# Fitting a minibinder to an exposed sheet on a YaeQ family protein

An exposed β-sheet poses a mixed chemical problem. At this site on a YaeQ family protein from Photobacterium, aromatic and aliphatic side chains lie among amides, hydroxyls and acids, so a binder has to cover nonpolar surface while compensating any polar groups it takes away from water. All structures and outcomes here are computed from models of the bound pair, and none is measured.

Target sequence: MQQHNNKVYHMATNATIYKVQMNVADMDRHVYLDQQHTIACHPSETLQRFMLRVVAWGLNADPNLQFTKGVSSTEEPDLWTKSLIDDIELWVELGLPDEKRIRKASHKSEKVIIFAYGDNAASIWWQANKSKINALDNVSVIYICDEELKQLESVVERTMQLQLTIEGEQAWLSAANANVTIIPEWWKR

Starting minibinder, 93 residues: DELELKAIKMVYRVHVSILQEKLKNGDKRPLGFFIKKIERREDGKLVVKLKRINPETGKETEKEIVVDPETDTAETIRKKLEEAIKKILEEQQ

The predicted pose of the binder on its target:
Amino acid sequence: MQQHNNKVYHMATNATIYKVQMNVADMDRHVYLDQQHTIACHPSETLQRFMLRVVAWGLNADPNLQFTKGVSSTEEPDLWTKSLIDDIELWVELGLPDEKRIRKASHKSEKVIIFAYGDNAASIWWQANKSKINALDNVSVIYICDEELKQLESVVERTMQLQLTIEGEQAWLSAANANVTIIPEWWKR
Amino acid sequence: DELELKAIKMVYRVHVSILQEKLKNGDKRPLGFFIKKIERREDGKLVVKLKRINPETGKETEKEIVVDPETDTAETIRKKLEEAIKKILEEQQ
């Protein structure tokens, strides 16, 4: 258990390293976890995207959920859970992946959750892809609005203590310097 | 088991409610409060460990409250949490 908390994913020497103590009380799924993560934020990753990765972890909190290398690649999601035999159980994707990427994730994984963001771009992306995504039984889409991402950016510190309390598909993020309400919007369950 | 889970949910729900009310009124003192953990005691009661990290000084203070899943209500849990929050704030002044 504790060994999973110490995994460090370093991408490059110029990445910024964040330490996050994440306490999750998910009353919808009955999951109560407290885990420390050391996470690299690559210079090409915005702080909004970085904090969305952290929040996406909390919304899907599981002892086996891992942060990956943190950059878009053809091989890895932003977060995943794997079985003991290395099968991908959950693939968590942030952003607006194209059809090829979505189908790849769907074929490789038992379940895929896409956290779409970027107000107008996300809407355009959804209109372009919703037929294809609806055809995939194992792909879900959650939208997070720009206002919430801006508030999440204000939370960022090199060492953070965070508590995410989830009930009724709403989340309350508590930090030392701010509190943020997150209301995930399901575009497809 | 169901009473215990209900009490745990009630603690988290009430804690968030208290913090949200104070923040809406412009009081920033609720920043930095966390439920550190909830532990089951041998007599079936819950020990709730409340923690604050002062956003200005970084000082950490912890207090415990005891919740009885069989007798405590949202109202009595609220009073216990509010008292603990008040004591932490006073200690960190």

At the start, the binder's first helix lies across target Y32, M27, T165 and W172, while the following loop and strands meet the target around Q161 to Q163 and S174 to A178. Each round applies one or more swaps to the parent, meaning the best design so far, and is judged against it.

## Round 1: F34E/K36L

With F34E/K36L, both in the binder's first strand, the design ranks far worse, and the parent stays. F34 rests against target Q161, L162, Q163, S174 and A175, whereas K36 only grazes target N23 and D34. The variant cannot be placed reliably on the target, so its contacts are unknown. Replacing a well-packed ring with a charge is the likelier cause, although the swaps are not tested separately.

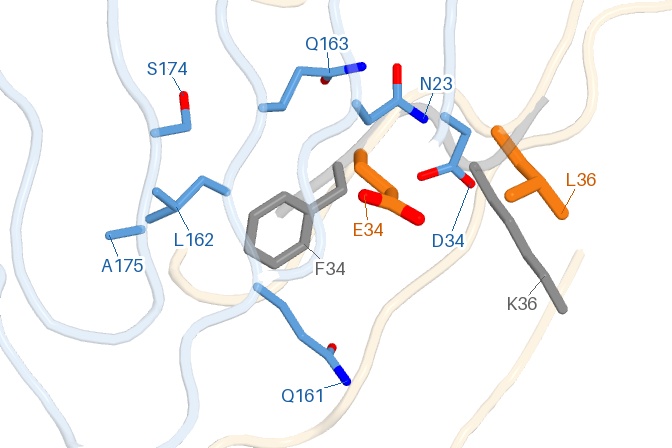
F34E/K36L near target N23, D34, Q161, Q163 and S174, with old side chains in gray, new ones in orange and target residues in blue. Each close-up shows one of several predicted models, with close polar atoms joined by dashes; only those that persist from model to model count as bonds in the text.

## Round 2: L5I/H15R

Predicted binding is stronger with L5I/H15R in the first helix, and both swaps carry forward. H15 hardly reaches target Q163, but R15 lies against it and hydrogen-bonds to both Q163 and S174. I5 gives up the contacts L5 makes with target H30 and Y32.

Among the shifts elsewhere, binder L19 meets target N179 and binder K51 bonds to target Q161, while binder Q20 and L23 leave target W172 and binder G32 loses its backbone bond to target A175. Arginine's reach and hydrogen-bond donors plausibly outweigh the losses, but the result belongs to the pair.

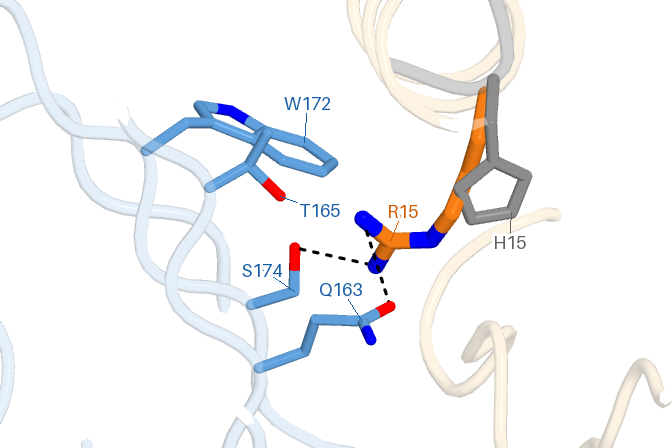
H15R with target Q163, T165, W172 and S174.

## Round 3: R40K

R40K, in the first strand, leaves computed binding essentially unchanged and is not kept. Neither side chain holds a lasting contact with the target, and the positive charge is conserved, so the interface probably sees little difference.

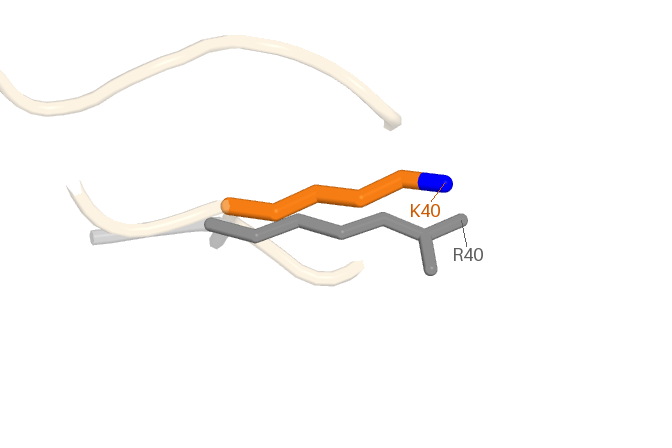
R40K, with no target residue near enough to be drawn.

## Round 4: L23S/F34H

The L23S/F34H variant is predicted to bind far worse and is dropped. In the first helix, S23 loses the contact L23 makes with target N179, and binder L19 also leaves that residue. On the strand, H34 still covers target Q161 to Q163 but no longer S174 or A175. Both swaps put smaller, more polar groups in place of hydrophobic ones, so either could contribute.

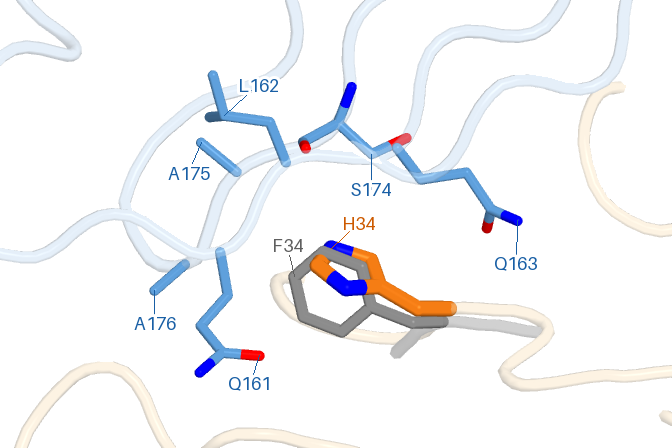
F34H with target Q161 to Q163 and S174 to A176.

## Round 5: R15E/L19A

Computed binding goes down with the helix swaps R15E/L19A, so the parent stands. E15 keeps a hydrogen bond to target Q163 but loses arginine's packing there and its bond to target S174. A19 merely brushes target W172, where L19 sits against target N179. New hydrogen bonds from binder K9 to target H30 and from binder Y12 to target N23 do not make up the difference. The shorter side chains probably leave this part of the sheet less well covered.

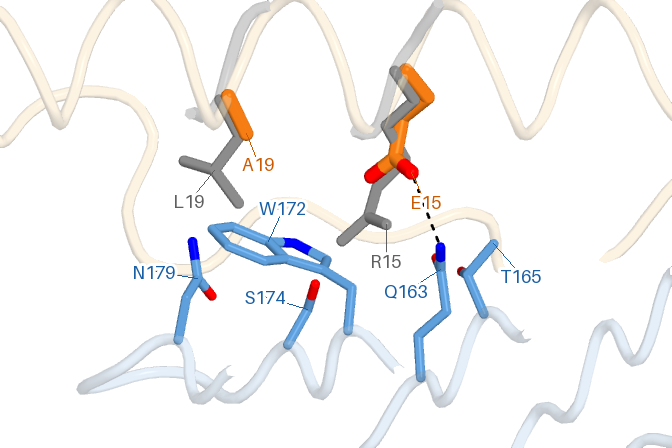
R15E/L19A with target Q163, T165, W172, S174 and N179.

## Round 6: Y12L

Y12L, in the first helix, is computed to be highly unfavorable and is discarded. The tyrosine spans target A25, M27 and Y32, and with leucine no dependable bound arrangement emerges. As a lone swap, this shows that Y12 matters to the prediction. Leucine is hydrophobic too, which suggests that the patch needs something more, such as a broad aromatic face.

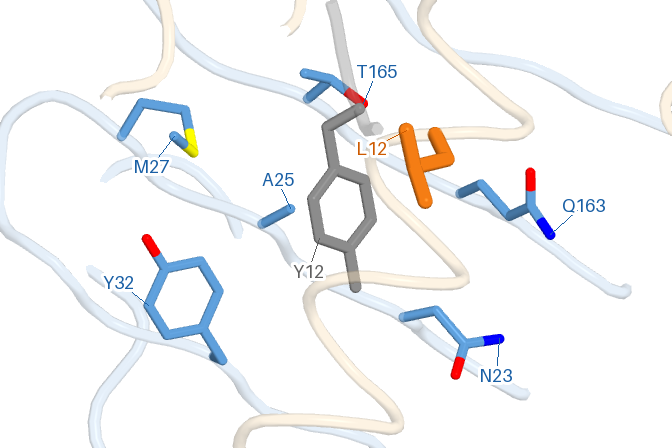
Y12L among target residues including A25, M27 and Y32.

## Round 7: L19Q/F34H

Pairing a helix swap with a strand swap, L19Q/F34H makes predicted binding much weaker, and neither is retained. Q19 only skims target S174 and N179, losing leucine's firmer contact with N179. Of the patch under F34, H34 keeps just target Q163, and binder L31 slips off target A178. Histidine at 34 is common to this large loss and that of round 4, which implicates it without isolating it.

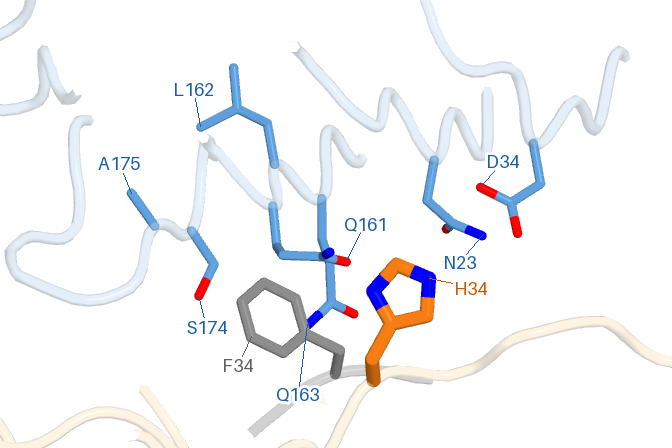
F34H beside target Q161, L162, Q163, S174 and A175.

## Round 8: Q20K/E70K

Q20K/E70K ranks better and becomes the parent. In the first helix, Q20 makes only glancing contact with target W172, N179 and T181, while K20 settles on W172. Binder L23 returns to that tryptophan and binder K9 bonds to target H30, although binder L19 and L23 lose target N179. Lysine's methylene chain and positive charge both suit an indole ring, which may explain the gain. Binder position 70, in a loop, has no persistent target contact before or after, but its charge reversal could also contribute.

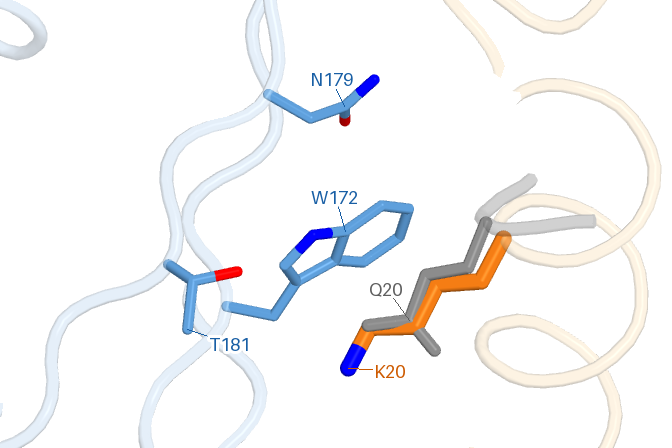
Q20K with target W172, N179 and T181.

## Round 9: R13Y/G32V

After R13Y/G32V, computed binding goes down sharply, and the parent is unchanged. Helix residue R13 forms a salt bridge with target E167, which Y13 trades for a faint touch on target M27. In the loop, V32 presses on target A176 and A178, where glycine only grazes A175 and A176, and binder L31 loses target A178. Binder K51 and E60 gain hydrogen bonds to target Q161, to no net benefit. The lost charge pair, a loop strained by branched valine, or both may be responsible.

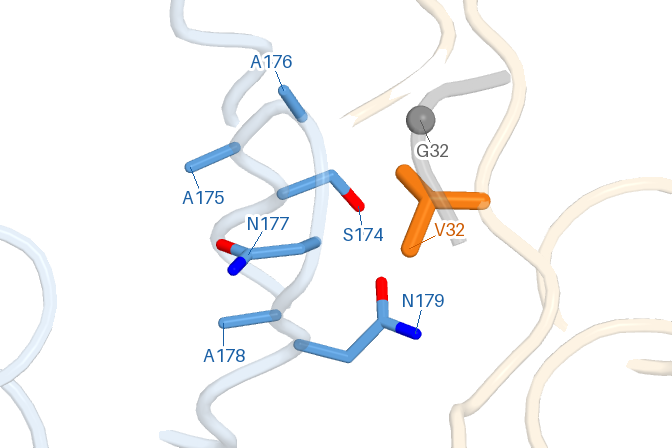
G32V alongside target S174 to N179.

## Round 10: P30F

The loop swap P30F is predicted to bind better and is carried forward. Neither proline nor phenylalanine engages the target steadily, so the contacts do not explain the gain. An effect on the loop's shape or the binder's own packing is possible.

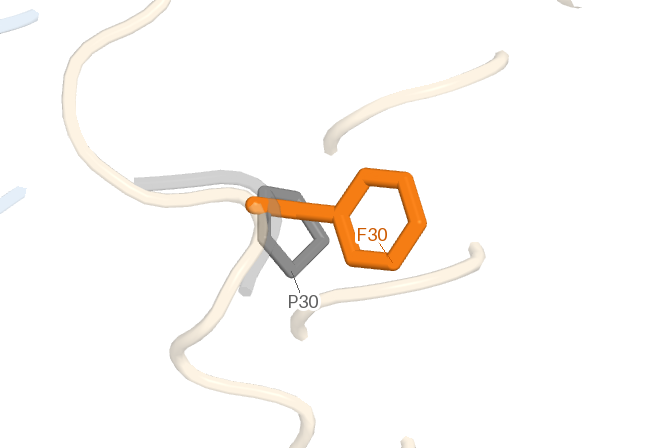
P30F, with no target residue close enough to appear.

## Round 11: R15H/K20Q

R15H/K20Q, which restores two starting helix residues, gives weaker predicted binding and is set aside. In this parent R15 hydrogen-bonds to target Q163, T165 and S174, whereas H15 scarcely meets Q163. Binder position 20 lies on target W172 as either lysine or glutamine. The contacts therefore point to the lost arginine network, though removing lysine's charge may add to the cost.

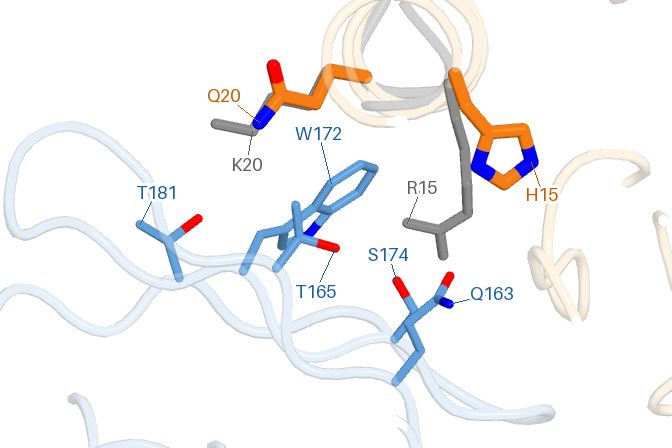
R15H/K20Q with target Q163, T165, W172, S174 and T181.

## Round 12: R15F

On its own, R15F ranks far worse, so arginine stays. Phenylalanine cannot form the hydrogen bonds to target Q163, T165 and S174, and it makes only marginal contact with Q163. Binder Y12 also loses target M27 and binder F34 loses target Q163, despite new bonds from binder Y12 and I35 to target N23. This round isolates position 15 and suggests that the amide and hydroxyl groups facing it need a hydrogen-bonding partner more than bulk.

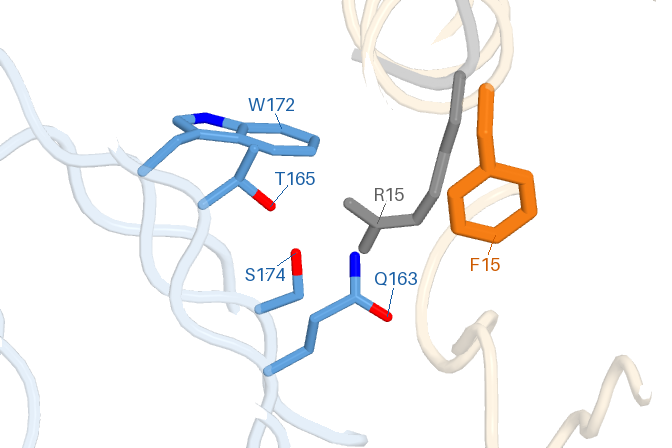
R15F with target Q163, T165, W172 and S174.

## Round 13: I8W/F34T

Predicted binding is much weaker for I8W/F34T, and the parent remains. In the helix, W8 keeps isoleucine's contact with target Y32 and adds target M1. On the strand, T34 holds only target Q163 from the patch that phenylalanine covers, and binder I53 loses target A176. A cost from the bulky tryptophan cannot be excluded, but reduced coverage at 34 would fit the earlier replacements there.

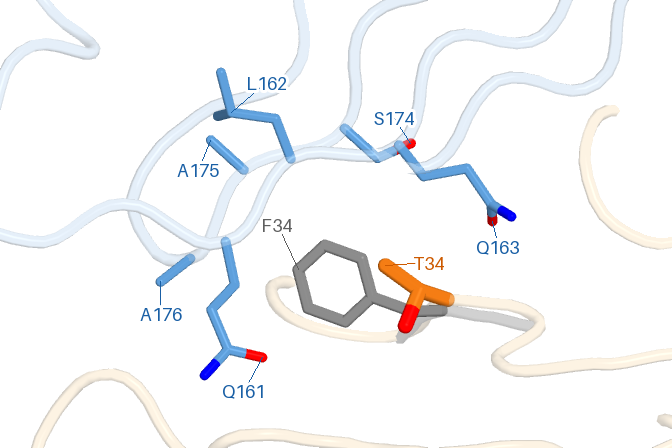
F34T with target Q161 to Q163 and S174 to A176.

## Round 14: K36N

With K36N in the first strand, the design ranks about the same, and lysine is retained. The parent has a backbone hydrogen bond between binder K36 and target N23, while N36 only brushes target N23 and D34. That bond appears to contribute little.

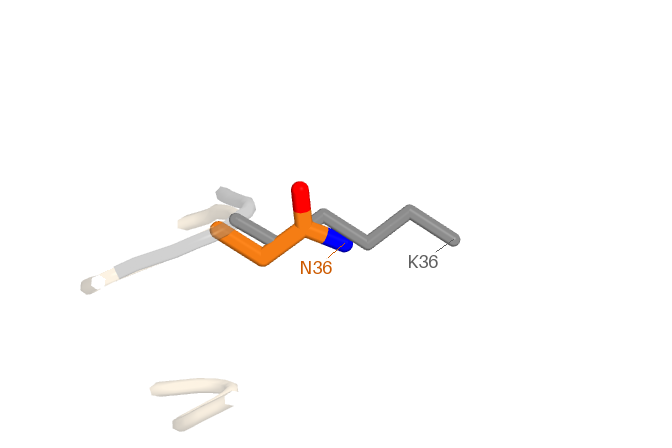
K36N, shown with no target residue in drawing range.

## Round 15: R15H/L31A

R15H/L31A is computed to be unfavorable and is not adopted. On the helix, H15 makes no stable contact in place of arginine's bonds to target Q163, T165 and S174. In the loop, A31 gives up leucine's packing against target N177 and A178 for light touches nearby. Binder G32 regains its backbone bond to target A175, without offsetting the losses. The result agrees with the other replacements of R15, leaving the share due to L31A uncertain.

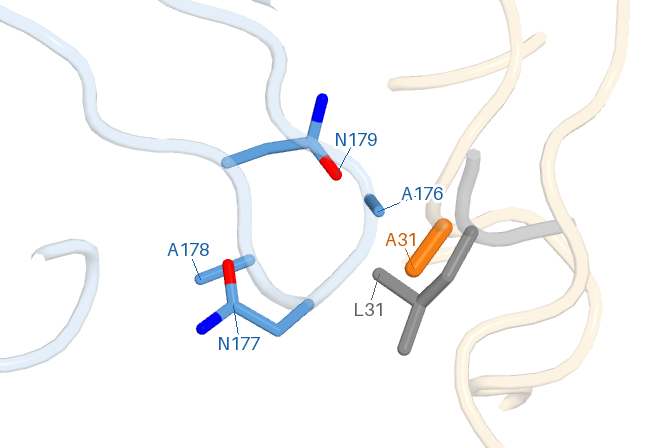
L31A with target A176, N177, A178 and N179.

## The resulting design

The best design is the parent from round 10, which carries L5I/H15R/Q20K/P30F/E70K. It ranks far better than the start, and its interface is predicted with confidence.

Final sequence: DELEIKAIKMVYRVRVSILKEKLKNGDKRFLGFFIKKIERREDGKLVVKLKRINPETGKETEKEIVVDPKTDTAETIRKKLEEAIKKILEEQQ

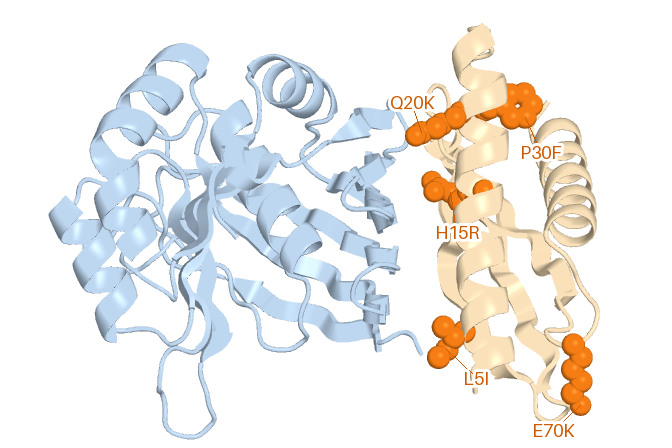
The whole final complex, with the target in pale blue, the binder in pale orange and side chains that differ from the start as orange spheres.

## What this target wants

The predictions favor aromatic anchors on both helix and strand: binder Y12 over target A25, M27 and Y32, and binder F34 across target Q161 to Q163, S174 and A175. They also favor a long hydrogen-bond donor at binder position 15, where arginine reaches target Q163, T165 and S174. Lone swaps support Y12 and R15, while the case for F34 rests on consistently large losses in paired swaps.

Around these, the best model covers target W172 with the aliphatic portions of binder V16, L19, K20 and L23, pairs binder R13 with target E167, and lays binder L31 against target N177 and A178. Their individual contributions are less certain. Phenylalanine is favored over proline at binder position 30, for reasons the contacts do not reveal.

The predictions argue against leucine at binder position 12, histidine, glutamate or phenylalanine at 15, and smaller polar or charged residues at 34. Paired swaps also suggest caution about replacing the interface leucines at 19, 23 and 31 or disturbing R13 and G32. Extra contacts at the margins do not rescue predicted binding in these designs once the central ones are lost.